A site that mixes aromatic and aliphatic side chains with charged ones poses a double problem: a binder must shield the greasy surface from water without stranding the polar groups beside it. The target here was a helical tetratricopeptide repeat (TPR) protein from Oscillatoriophycideae, and the binder was a 74-residue miniprotein. All structures and outcomes below were computed, so they remain plausible predictions that no experiment has checked.

Target sequence: MGNAYYFLGQYEQAREYYQQSLAITREIGDRNGEASSYNNLGSVYNSLGQYEQAREYYQQSLAITREIGDRNGEANSYIGLGNAYYFLGQYEQAREYYQQSLAIFKEIGDKPGEAKALFNVDLCFKKVQ

Starting binder: MTEEEREQREADARRFERAIAAGRRYLELVAEDPDPDDEEREPLIDEFAELLDELEESGSPSRQIVERLFQALQ

Computed backbone of the complex, before any changes:
């Protein structure tokens, strides 16, 4: 439901759903759900152009995914951080985060994730040349 | 809307579609060959980056255009 609002570009409504999800998952101790909620909030704030806030949410998701050993979630958090730095114009920093995501997607055999991470690495390289 | 404005909007729409096509071809290339050499990837990323720069220069908000491209390719 929150994802549907996000993909329709209804970012304020998506934010409300993810904030409720964050509150519930924290209350019941669902660490995986909490990390997903932080990641989704990061994406909403990225799309709203609030890149510093998005970074903070992605860092929270990254901390949890590392704690619980969720490699796919960790890679997604790195993508989100890369996106936030990309839109801030910090392409070298963005490339470093995309490279971290690429390494994880290779490790876990996620070919679609690997392709997208590599695309972002190459794009960042072009932006700094 | 003036004729010049319509022509610019149509040119930008074509650039957007070409950028999407380049990005999708890149993703297909990597998906089919997990270690394609730089010569296979570089022309596609070059085309994408050039089209992105052109869209940013045409006066459209570059963030919104780049965001839309990322979403379409994610």

Each round made substitutions in the baseline, meaning the best binder so far, initially this one.

In round 1, I45L, F70D and Q71R were predicted to make binding much weaker. Binder F70 had rested against the target's Y86, F87 and L123, whereas aspartate only grazed N83 and K116. L45 lost the target's F119, and R71 reached its F7. Binder Y26 also lost its hydrogen bonds to the target backbone. Charge beside a greasy patch may have been costly, but no single cause was isolated.

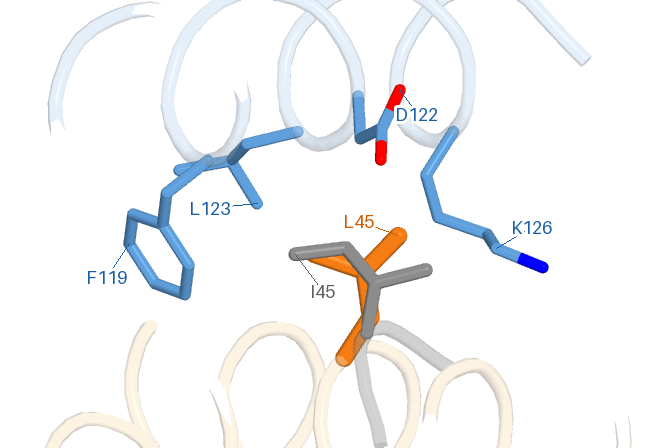
I45L is shown with target F119, D122, L123 and K126, with the old side chain gray, the new one orange and target residues blue. Each close-up shows one of several predicted models, with close polar atoms joined by dashes; the description keeps to bonds found in a majority of the models.

In round 2, P43A, I45M and I65E produced tighter predicted binding than the baseline. Binder positions 43 and 65 made no lasting contact before or after. M45, in helix 2, kept isoleucine's target partners F119, D122, L123 and K126, while binder L27 gained F119. Flexible methionine may have fitted better, or removing proline may have steadied the helix. All three were carried forward.

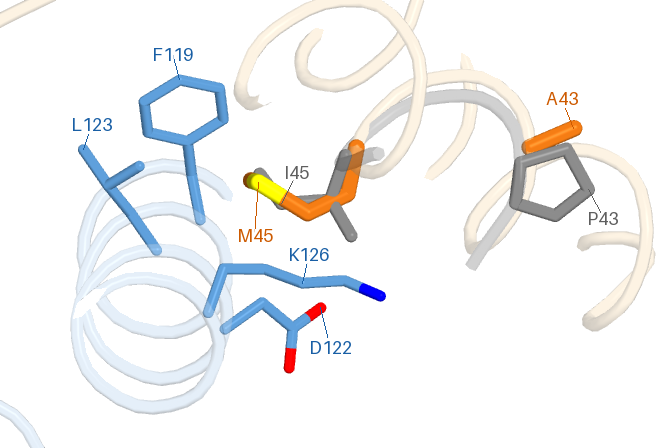
I45M and P43A are shown with target F119, D122, L123 and K126.

In round 3, the A31D, A49I and F70Y variant was predicted to bind far less avidly than the baseline. Binder position 31 stayed peripheral, and I49 added the target's L123 to its K126 contact. Y70 traded the target's Y86 for F119 and hydrogen-bonded to N120. These gains did not explain the decline.

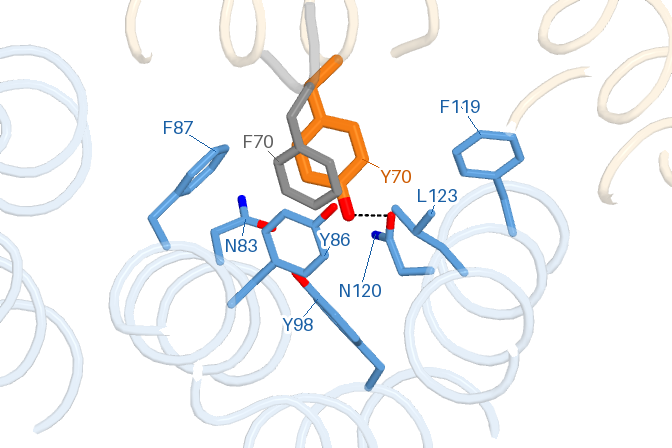
F70Y is shown with target Y86, F87, F119, N120 and L123.

In round 4, L27A, M45I and R63E greatly weakened predicted binding. L27, in binder helix 1, had covered the target's A115, K116 and F119; alanine only brushed A115. I45 kept methionine's partners, and position 63 lost a marginal contact. Shortening residue 27 plausibly left nonpolar surface uncovered.

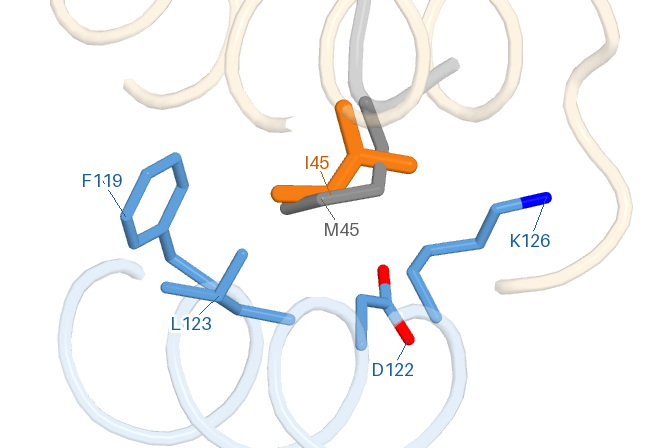
M45I is shown with target F119, D122, L123 and K126.

In round 5, R41L and F70A made predicted binding essentially no different, and the baseline stayed. The binder gave up R41's salt bridge to target D122 and nearly all of F70's contact with target Y86, F87 and L123. Apparently neither was indispensable, despite looking important in the structure.

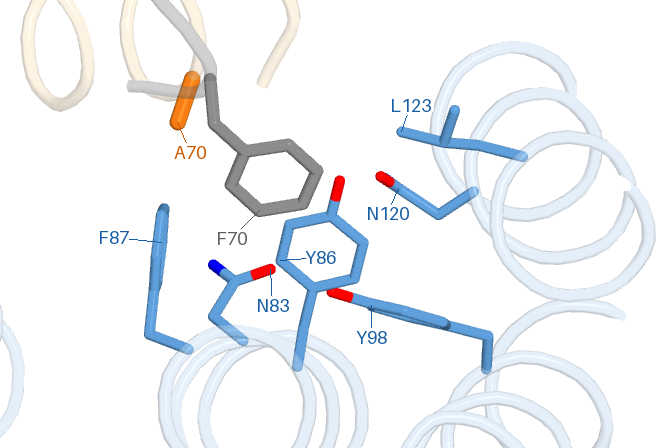
F70A is shown with target Y86, F87 and L123.

In round 6, D46M and Q71S produced looser predicted binding than the baseline. Binder D46 had formed a salt bridge with target K126, which methionine scarcely reached. In helix 3, Q71 had hydrogen-bonded to target S47, while the shorter serine found no partner. Either lost polar interaction could have been responsible.

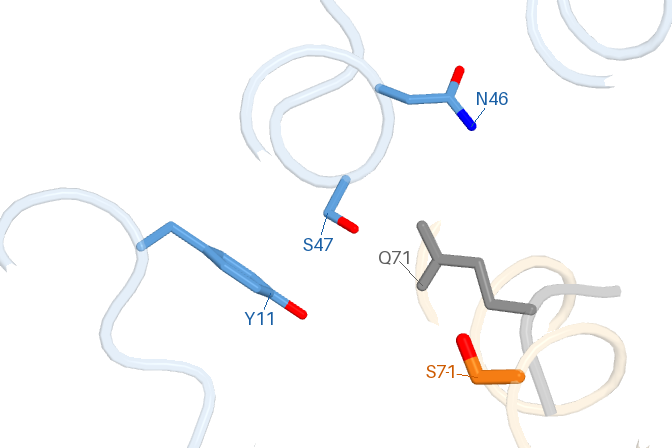
Q71S is shown with target Y11, N46 and S47.

In round 7, the R41L, Q71L and Q74R variant was expected to bind about as well as the baseline, and was not kept. The binder shifted, and L71 left target S47 to settle against Y86, F87, N120 and L123. R74 swapped hydrogen bonds to target K116 and N120 for ones to N3, Y18 and N40. The gains may have been offset by lost salt bridges from binder R41 to target D122 and binder E56 to target K127.

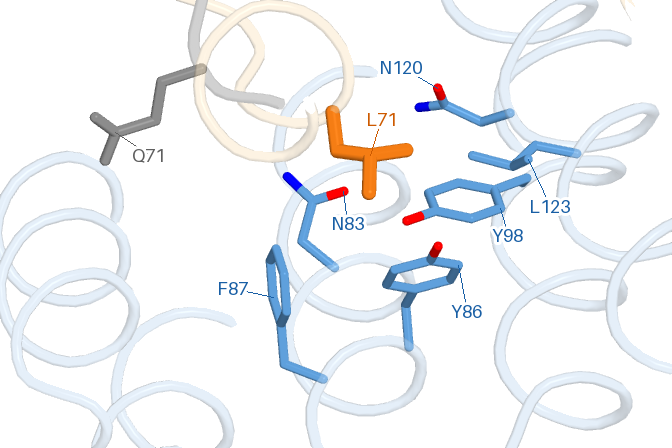
Q71L is shown with target Y86, F87, N120 and L123, with the old binder laid onto the new pose.

In round 8, E67M and Q71L had no appreciable effect on predicted binding, leaving the baseline in place. M67 lost glutamate's hydrogen bond to target Y51, but kept F87 and added N46. This time L71 merely skimmed target Y6, so a nonpolar residue there did not guarantee burial.

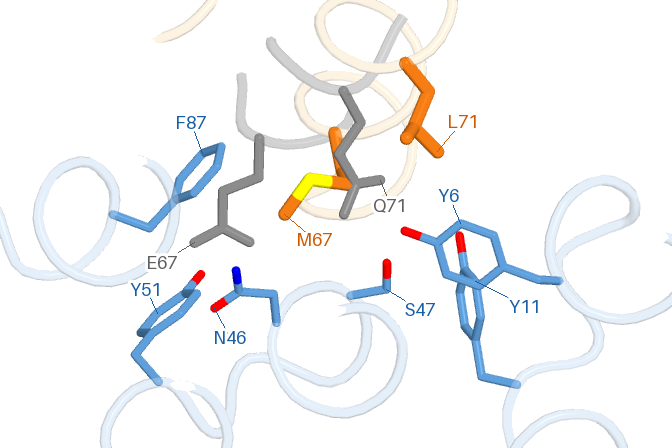
E67M and Q71L are shown with target Y6, N46, S47, Y51 and F87.

In round 9, V30Y and F70L were predicted to make binding weaker. Y30 kept valine's contacts with target A115 and L118 and added a hydrogen bond to E114, while L70 lost target L123. Binder Y26 lost its hold on target L118, suggesting that the larger neighbor at 30 crowded it.

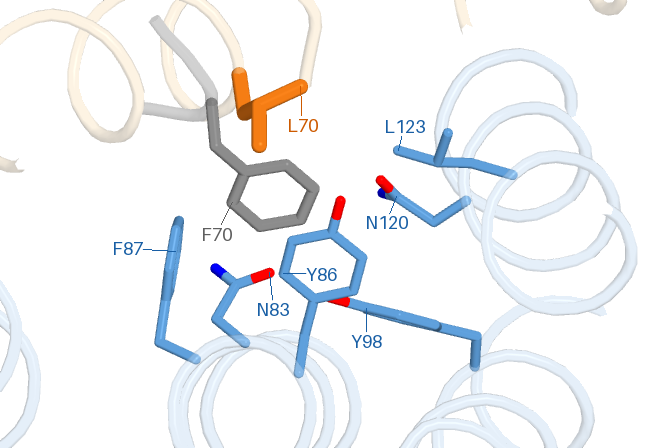
F70L is shown with target Y86, F87 and L123.

In round 10, Y26V and L52Y produced far looser predicted binding than the baseline. Binder Y26 had laid its ring against target L118 and F119 and hydrogen-bonded to D122 and the L118 backbone; L52 had been marginal. The variant could not be placed reliably, so its contacts were unknown. Valine has neither tyrosine's reach nor its hydroxyl, although added bulk at 52 may also have hurt.

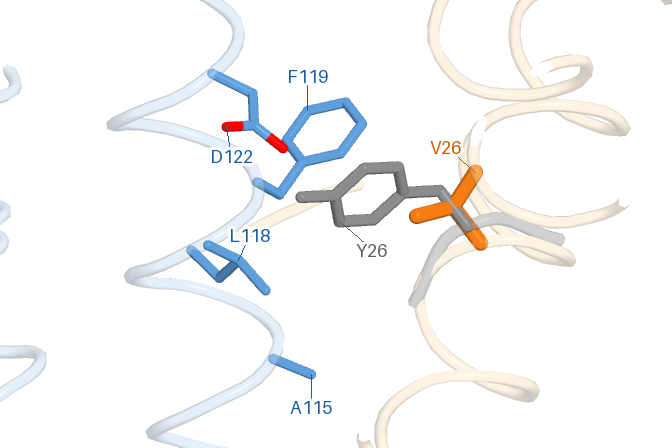
Y26V is shown with target A115, L118, F119 and D122.

In round 11, the R63Y and E67Y variant was expected to bind less avidly than the baseline. Y67 lay against target Y86 and F87 but lost glutamate's hydrogen bond to Y51, and position 63 stayed marginal. Methionine had shed that bond without apparent cost, so the rigid rings may have fitted poorly.

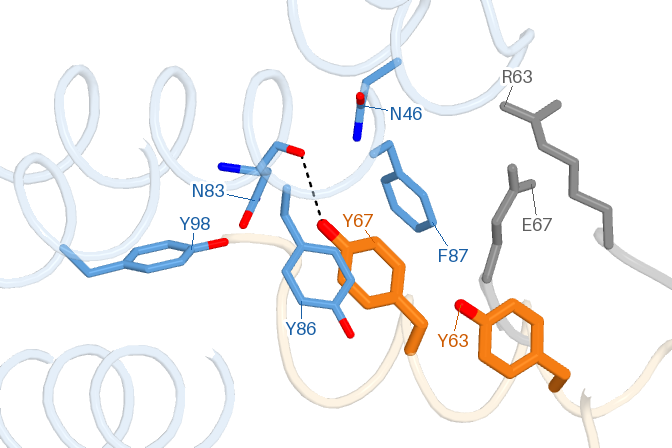
E67Y and R63Y are shown with target N46, Y86 and F87, with the old binder laid onto the new pose.

In round 12, E56V, E67M and F70M sharply weakened predicted binding. V56 could not keep the salt bridge to target K127. M67 exchanged the target Y51 hydrogen bond for contact with N46 and S47, M70 lost target Y86, and binder L27 lost target F119. Similar losses had been tolerated separately, so their combination may have mattered.

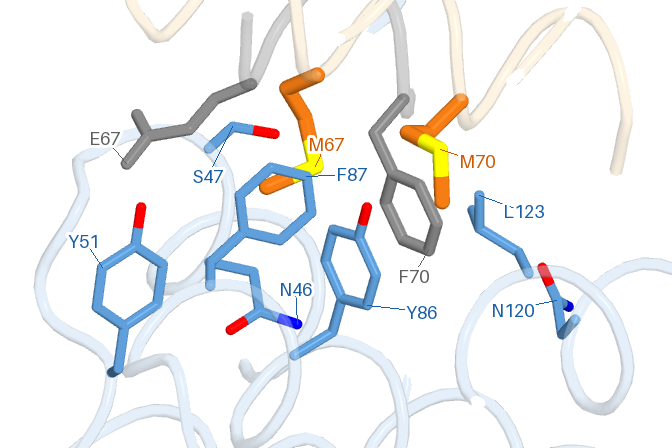
F70M and E67M are shown with target N46, S47, Y51, Y86, F87 and L123.

In round 13, L27M, L52Q and R63K were predicted to make binding weaker. M27 retained leucine's target partners, Q52 gained a hydrogen bond to target Y86, and K63 lost a faint contact with target Y51. The contacts offered no clear explanation, though glutamine may have suited the binder's own packing less well than leucine.

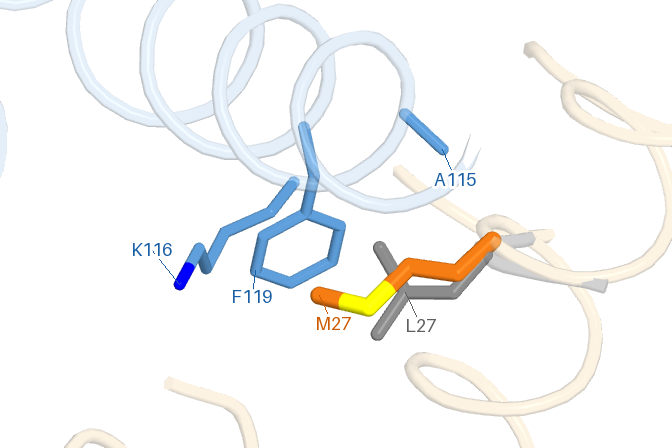
L27M is shown with target A115, K116 and F119.

In round 14, L27Q and F48Y produced predicted binding equivalent to the baseline's, and were not adopted. Q27 kept target A115 and K116 but lost F119, while Y48 covered target F119 and L123 as phenylalanine had. Set beside round 4, this hinted that length mattered more than greasiness at binder position 27.

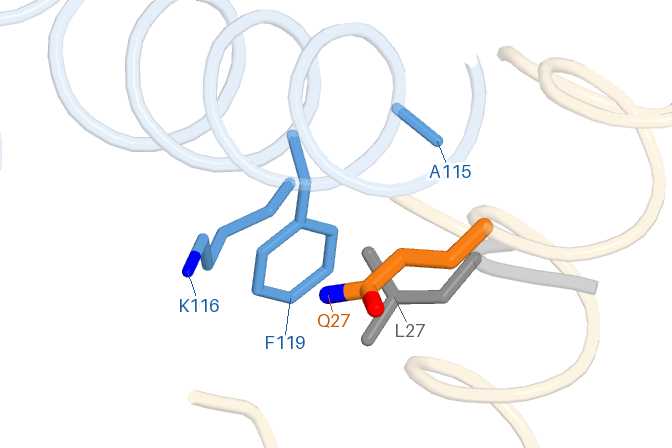
L27Q is shown with target A115, K116 and F119.

In round 15, the D33S and Q71M variant was predicted to bind more avidly than the baseline, and replaced it. M71 gave up glutamine's hydrogen bond to target S47, nestled against Y86, F87, N120 and L123, and made a backbone hydrogen bond to N83. S33, in a loop, came just within reach of target K111, to which binder V30 gained a backbone hydrogen bond. Methionine plausibly filled the aromatic patch well, but leucine had reached the same partners in round 7 without a net gain, and D33S may have contributed.

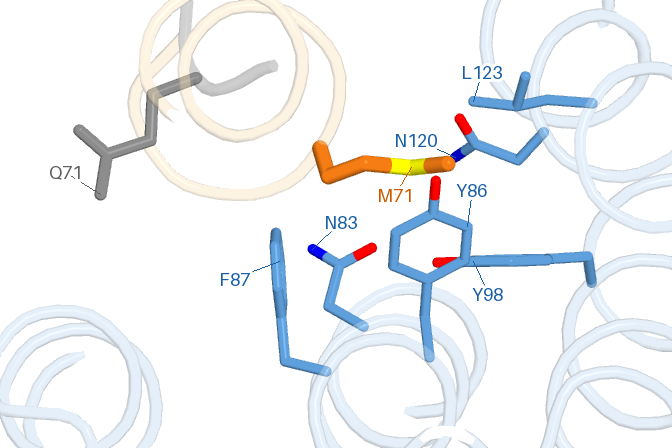
Q71M is shown with target N83, Y86, F87, N120 and L123, with the old binder laid onto the new pose.

In round 16, Q64L, R68M and Q74L weakened predicted binding. Binder R68 had hydrogen-bonded to target Y51 and the N46 backbone; methionine touched S47 and F87 but could replace neither bond. Positions 64 and 74 remained peripheral, so losing arginine's polar contacts was a reasonable suspect.

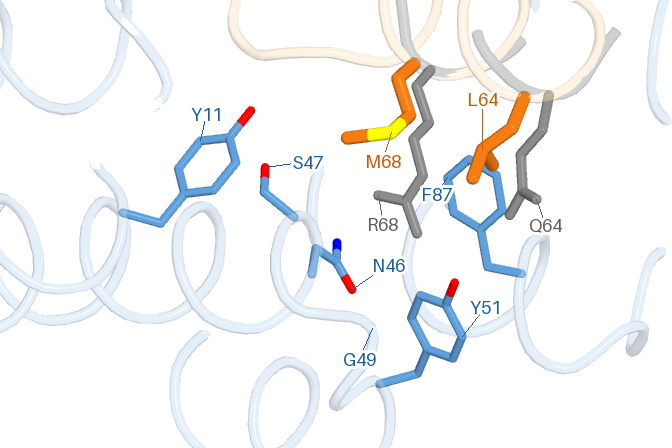
R68M and Q64L are shown with target N46, S47, Y51 and F87.

In round 17, Y26W, M45P and A49M were predicted to make binding much weaker. No dependable arrangement of the complex emerged. Tryptophan lacks the hydroxyl Y26 had offered target D122, proline could have disrupted helix 2 where M45 met target F119 and L123, and methionine added bulk beside target K126.

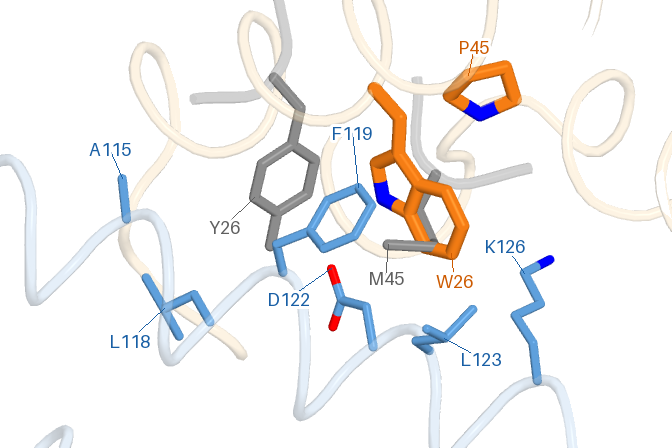
Y26W and M45P are shown with target L118, F119, D122, L123 and K126.

The best design overall came from round 15 and carried D33S, P43A, I45M, I65E and Q71M. It was predicted to bind better than the start, with a confidently modelled interface.

Final binder: MTEEEREQREADARRFERAIAAGRRYLELVAESPDPDDEEREALMDEFAELLDELEESGSPSRQEVERLFMALQ

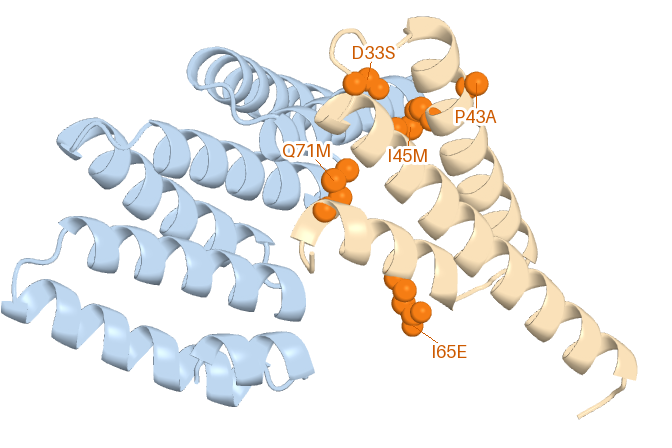
The whole final complex is shown, with the target pale blue, the binder pale orange and side chains that differ from the start as orange spheres.

The predictions favored covering the target's L118, F119 and L123 with tyrosine at binder position 26, which also bonded to D122, a compact valine at 30, methionine at 45 and an aromatic ring at 48. Position 27 seemed to need a side chain of about leucine's length, and methionine at 71 suited the target's Y86 and F87. At the polar rim, they favored an acid at 46 facing target K126 and arginine at 68 facing target N46 and Y51, whereas binder R41 appeared dispensable.

Variants that replaced binder Y26 or L52, put proline in helix 2 at 45, or enlarged 30 or 49 fared worse in the predictions, as did those replacing F70 with anything tried but alanine. Because substitutions always came in groups, these preferences remained inferences, and extra contacts alone were a poor guide to predicted binding.